# Side chains at an antibody interface with a DUF1413 protein

Let's begin with the surface our antibody covers on its target, a bacterial DUF1413 domain-containing protein. It spans a helix, neighbouring strands and their loops, and mixes aromatic side chains, charges and exposed backbone. All the structures and binding effects here are computed predictions rather than bench measurements.

The target sequence: MPVIKISLTEEEYQELESLANSEKMSIQDFIRYKMLSKKNPSIFTPEEAVDRALKKFKRGDEPFTLPDIYGDDWIRLNPRMTGVFGKRFFNHIKTIEKIEYVGMSSDNRRATYKIV

Our starting antibody Fv: VH: QVQLVQSGAEVKKPGASVKVSCKASGYTFDDHYIHWVRQAPGQGLEWMGYIDPVNGYTSYHQNFKDRVTMTRDTSISTAYMELSRLRSDDTAVYYCARADVVRSVSTGLGIWGQGTTVTVSS VL: DIVMSQSPSSLSASVGDRVTITCKSSQSLSYNGDDEEVLAWYQQKPGKSPKLLIYWASTRASGVPDRFSGSGSGTDFTLTISSLQPEDFATYYCQQVGSGWTFGQGTKLEIK

HC and LC mark the antibody's heavy and light chains, and unprefixed residues belong to the target. Numbering is sequential along each chain. We compare every variant with the working design, meaning the best so far.

## LC V38F

LC V38F may render the binder far less potent at binding the target, the model predicts. The valine, in CDR-L1, only grazes Y101. With phenylalanine there is no reliable bound structure, so perhaps the ring does not fit among its present neighbours.

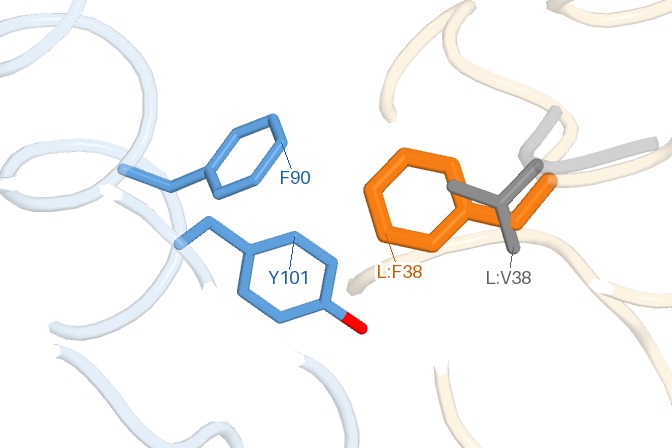
LC V38F in the earlier pose near F90 and Y101, with the old side chain gray, the new one orange and target residues blue. Throughout, dashed lines are the polar contacts of just the one model drawn; some don't hold up in repeat predictions, and the text doesn't count them.

## LC G33W

LC G33W is expected to leave the antibody much less able to bind. The glycine lightly touches K87, and the tryptophan variant cannot be placed with confidence. Its bulk may crowd the helix, or the loop may need glycine's flexibility.

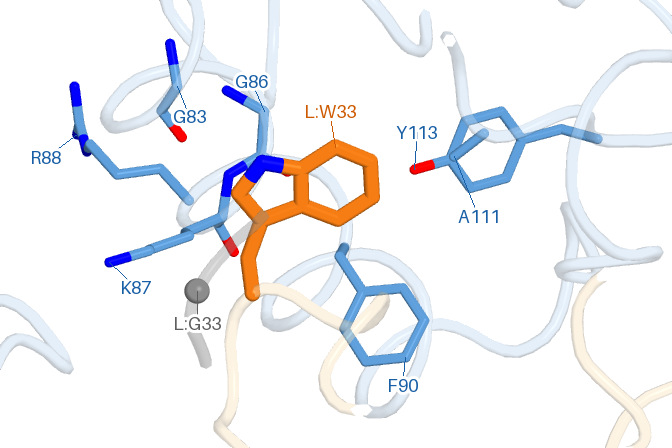
LC G33W in the earlier pose near G86, K87 and F90.

## HC D31N, HC Y57K and LC E36R

Once HC D31N, HC Y57K and LC E36R are made, the predicted interaction is severely undermined. Originally HC D31 forms a salt bridge with R59, HC Y57 rests against E62 and P63, and LC E36 lies on F90 while pairing with K94. No dependable complex emerges afterwards. Neutralising one acid and reversing another plausibly suits these basic partners poorly, though we cannot separate the replacements.

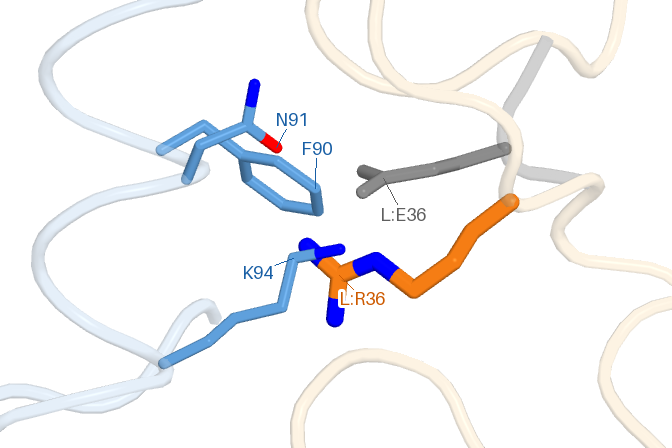
LC E36R in the earlier pose near F90, N91 and K94.

## HC Y57V, LC Y31T and LC D34Q

For HC Y57V, LC Y31T and LC D34Q together, the computed consequence is a large loss of binding. HC Y57 covers E62 and P63, LC Y31 meets F90, M104 and A111, and LC D34 merely skims the helix. The variant's placement is uncertain, but shrinking both tyrosines probably sacrifices packing.

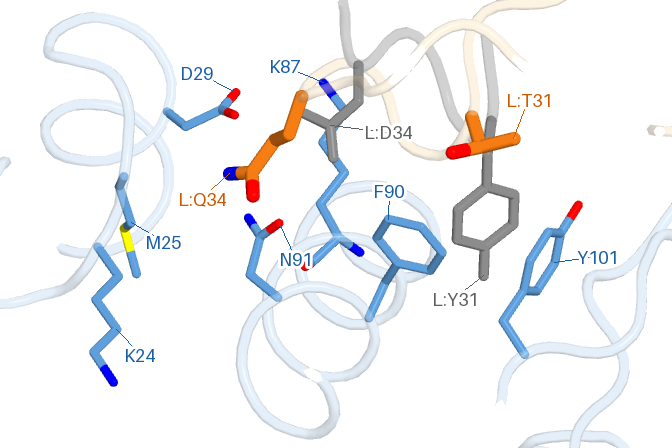
LC Y31T and LC D34Q in the earlier pose, with K87, F90, N91 and Y101.

## HC D30G, HC N55H and LC Y31F

By the model's reckoning, the variant with HC D30G, HC N55H and LC Y31F is a far weaker binder. In the working design, the HC D30 backbone hydrogen-bonds to R59, and HC N55 to the backbone of G60. We have no trustworthy new contacts to inspect. Disturbing those bonds could matter, as could removing the hydroxyl of LC Y31.

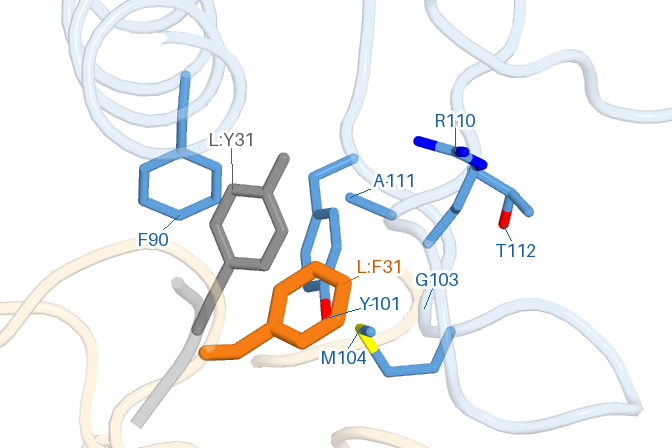
LC Y31F in the earlier pose near F90, M104 and A111.

## LC Q27L

LC Q27L may render the antibody a much poorer binder, according to the prediction. Glutamine hydrogen-bonds to N108, which a leucine side chain cannot do. That may explain why the model settles on no clear complex. Our working design remains the starting antibody.

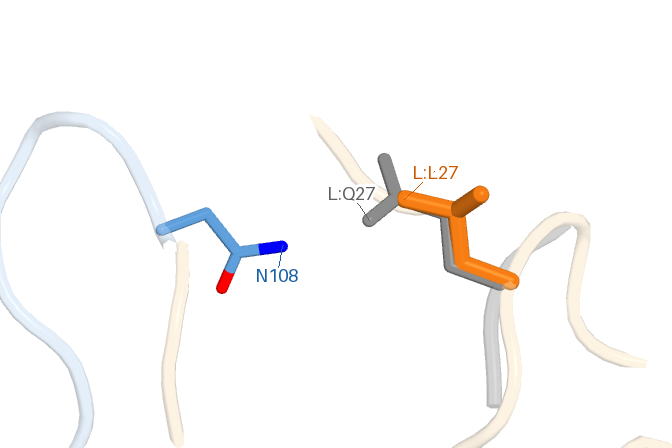
LC Q27L in the earlier pose beside N108.

## HC S106A, LC N32T and LC V38F

Combining HC S106A, LC N32T and LC V38F is predicted to leave the antibody far better able to bind. In CDR-H3, HC S106 hardly reaches Y101, whereas alanine makes a backbone-to-backbone hydrogen bond with it and sits against V102. LC T32 trades asparagine's contacts with K87 for packing against F90, and LC F38 meets F90 and Y101. Elsewhere, LC S99 gains a bond to the S105 backbone, while HC S104 loses its bond to I99.

Remember that LC V38F alone fares badly, so its effect apparently depends on its companions. We carry all three forward without crediting any one.

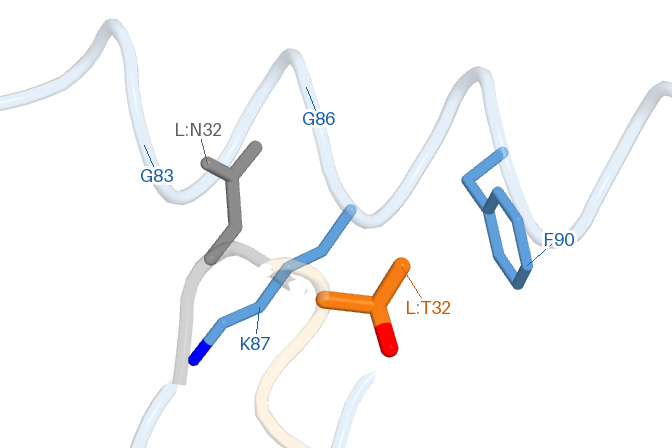
LC N32T near G83, G86, K87 and F90.

## LC G98I

With LC G98I in place, the modelled interaction is weakened. This CDR-L3 glycine only brushes G103 and M104. Isoleucine packs against M104 and bonds with it through the backbone, while HC S104 regains I99 and LC D35 pairs with K94. However, HC A106 loses its bond to Y101, LC F38 leaves F90, and LC S99 releases S105. Those losses seem to outweigh the gains, so glycine stays.

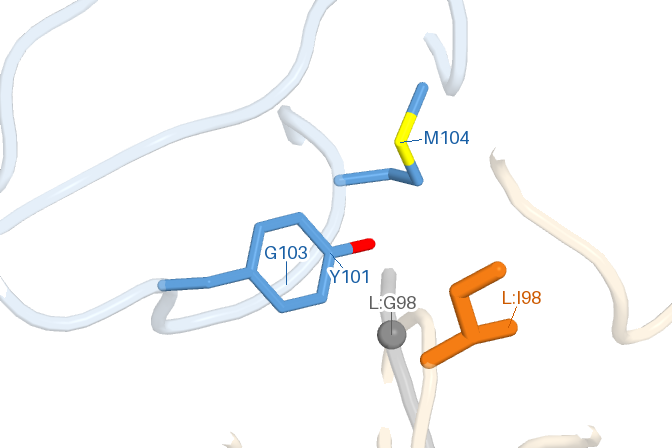
LC G98I near Y101, G103 and M104.

## HC Y57K

HC Y57K brings a large predicted loss in complex formation. The tyrosine, in CDR-H2, lies against E62 and P63, and the lysine variant has no convincing placement. Although lysine could in principle pair with E62, a broad ring appears to suit this spot better.

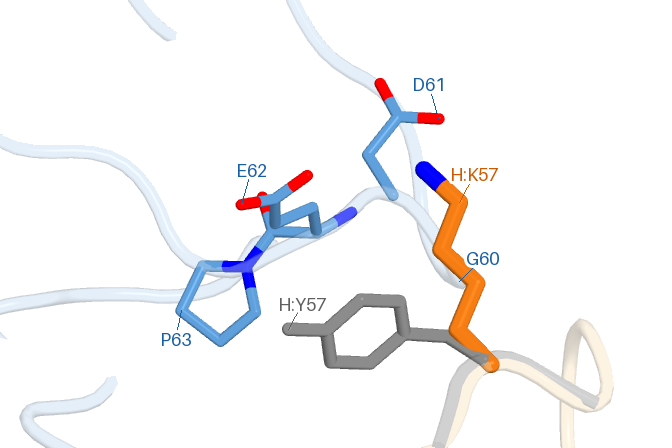
HC Y57K in the earlier pose near D61, E62 and P63.

## HC V101K

The model reckons the HC V101K variant a much weaker binder than the working design. Valine rests against E100, and with lysine the complex is unresolved. Again, a nearby acid does not guarantee a useful salt bridge. Compact packing may matter more.

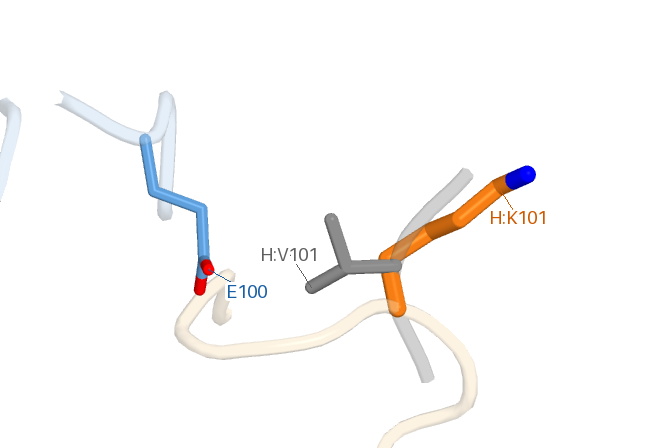
HC V101K in the earlier pose beside E100.

## LC D34L

LC D34L may make the binder more potent, the calculation suggests. Aspartate only skirts K87 and N91, but leucine settles against F90, Y101 and A111, taking over the A111 contact from LC Y31. Nearby, LC G33 gains a backbone bond with K87, and LC D35 engages K87 and N91. Covering that hydrophobic patch plausibly explains the gain, and this becomes our working design.

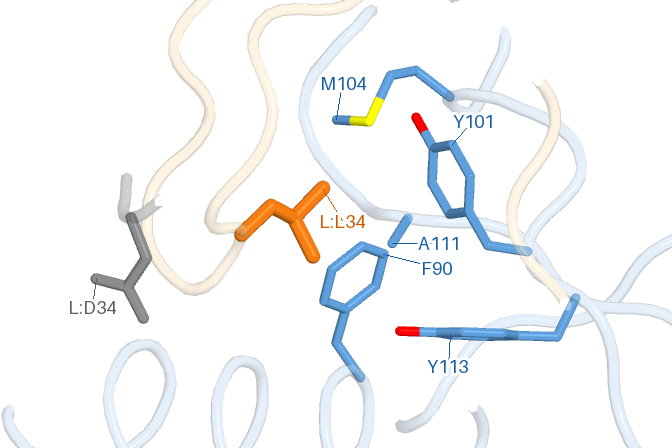
LC D34L near F90, Y101 and A111, with the old binder laid onto the new pose.

## HC Y57F, LC D35S and LC G98A

Together, HC Y57F, LC D35S and LC G98A are expected to leave the antibody far less able to bind. HC F57 keeps P63 but loses E62. LC S35 still bonds to N91 but lacks the charge for the K87 salt bridge, while LC A98 retains the backbone bond to M104 that glycine now makes. The bonds from HC N55 to G60 and HC S104 to I93 also disappear, as does LC F38's packing against F90. The cost may be spread across the interface.

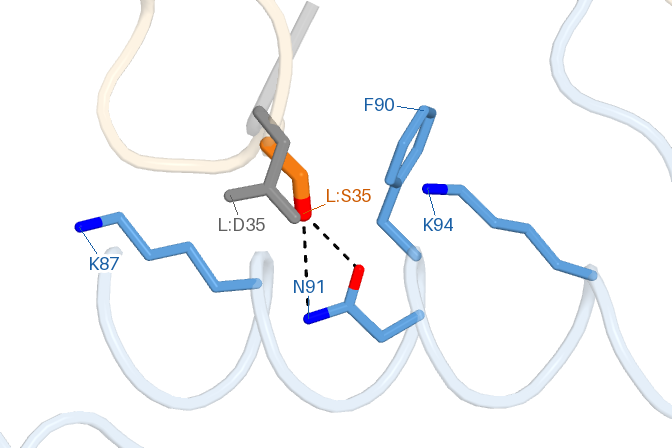
LC D35S near K87, F90, N91 and K94.

## HC V54S

Once HC V54S is made, the computed interaction is sharply undermined. Valine nestles against R59 and G60, and the serine variant yields no reliable arrangement. A smaller, polar side chain probably cannot supply the same packing.

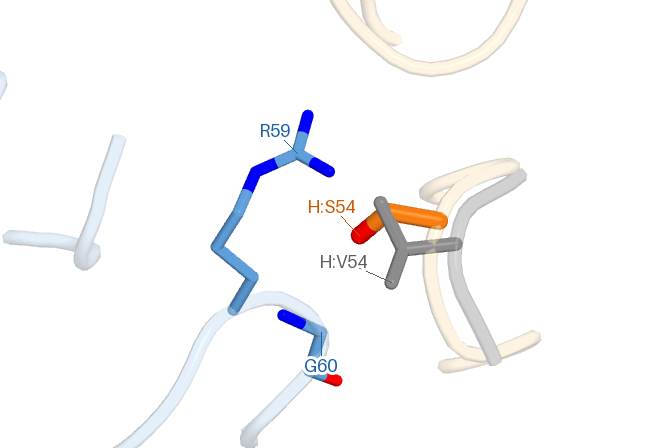
HC V54S in the earlier pose near R59 and G60.

## HC V54S, HC S104F and LC W101M

The predicted consequence of HC V54S, HC S104F and LC W101M is a large loss of binding. HC S104 normally bonds to the backbones of I93 and Y101 and touches E100, a close fit that phenylalanine might disrupt. LC W101 scarcely contacts V102. With no credible new structure, and HC V54S already costly alone, we cannot judge the other two replacements.

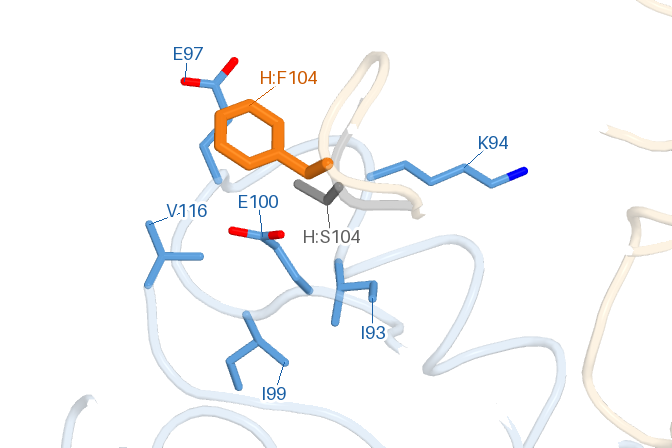
HC S104F in the earlier pose near I93, K94, I99 and E100.

## HC D30E

By the model's reckoning, the HC D30E variant is about as good a binder as the working design. At this stage the aspartate only grazes R59, and the longer glutamate does likewise. The replacement is not kept.

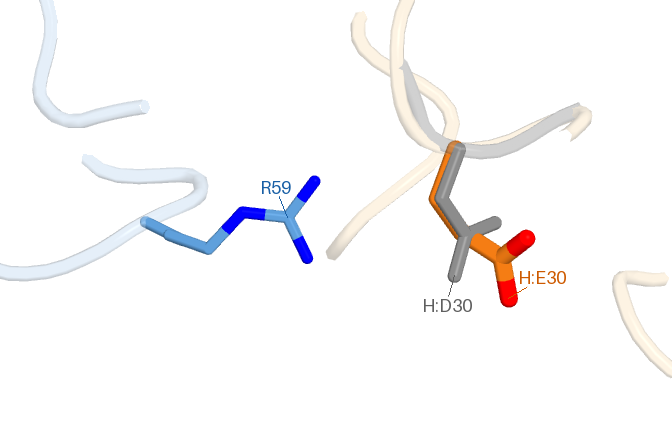
HC D30E beside R59.

## LC S28T

LC S28T may leave the binder about equally potent, as modelled. Both side chains make only glancing contact with N108. HC S104 loses its I93 bond and E100 packing, and LC G98 its M104 bond, so the contacts do not explain the unchanged outcome. Serine stays.

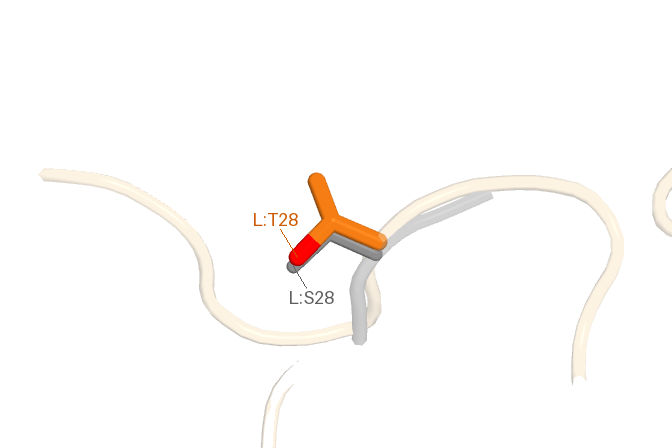
LC S28T, with no target residue close enough to draw.

## HC D30T

HC D30T is predicted to leave the antibody better able to bind. A marginal contact with R59 becomes a hydrogen bond from the threonine's backbone, suggesting an effect on the shape of CDR-H1. Meanwhile LC G33 loses its bond to K87, LC D35 its bond to N91, and LC F38 its packing against F90, so contacts explain the gain only partly. We keep this replacement.

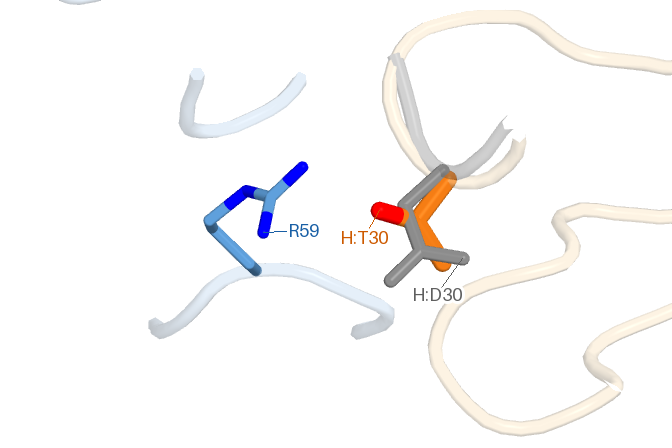
HC D30T beside R59.

## The resulting design and what this target favors

The best design overall carries HC D30T, HC S106A, LC N32T, LC D34L and LC V38F. It is predicted to bind far better than the start, through a confidently modelled interface.

Its sequence: VH: QVQLVQSGAEVKKPGASVKVSCKASGYTFTDHYIHWVRQAPGQGLEWMGYIDPVNGYTSYHQNFKDRVTMTRDTSISTAYMELSRLRSDDTAVYYCARADVVRSVATGLGIWGQGTTVTVSS VL: DIVMSQSPSSLSASVGDRVTITCKSSQSLSYTGLDEEFLAWYQQKPGKSPKLLIYWASTRASGVPDRFSGSGSGTDFTLTISSLQPEDFATYYCQQVGSGWTFGQGTKLEIK

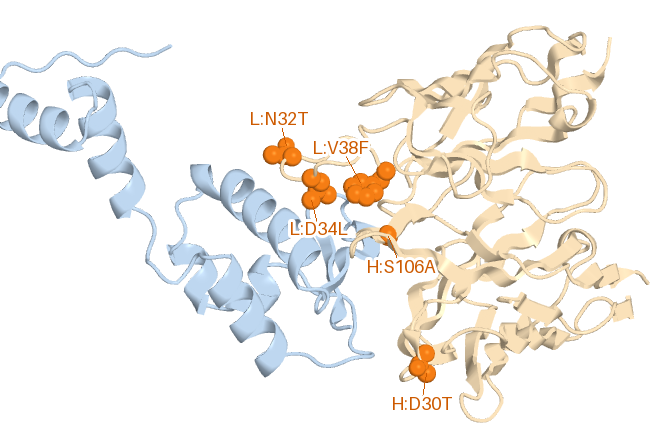
The whole final complex, with the target pale blue, the binder pale orange and side chains that differ from the start as orange spheres.

So what does this target want? The predictions favor hydrophobic cover over F90, Y101 and A111, supplied by LC L34 with help from HC V105 and LC F38, the last favored only alongside HC A106 and LC T32. Along the strand from Y101 to M104, they favor small residues that allow backbone hydrogen bonds: HC S104, HC A106 and LC G98.

Around that centre, the favored design sets HC D31 against R59, the acids LC D35 and LC E36 against K94, and the polar LC Q27 and LC Y31 against N108. The loop from R59 to P63 is best served by HC T30, the nonpolar HC V54, the hydrogen-bonding HC N55 and the aromatic HC Y57.

The predictions argue against bulk in place of LC G33 or LC G98, lysine in place of HC Y57 or HC V101, serine in place of HC V54, and leucine in place of LC Q27.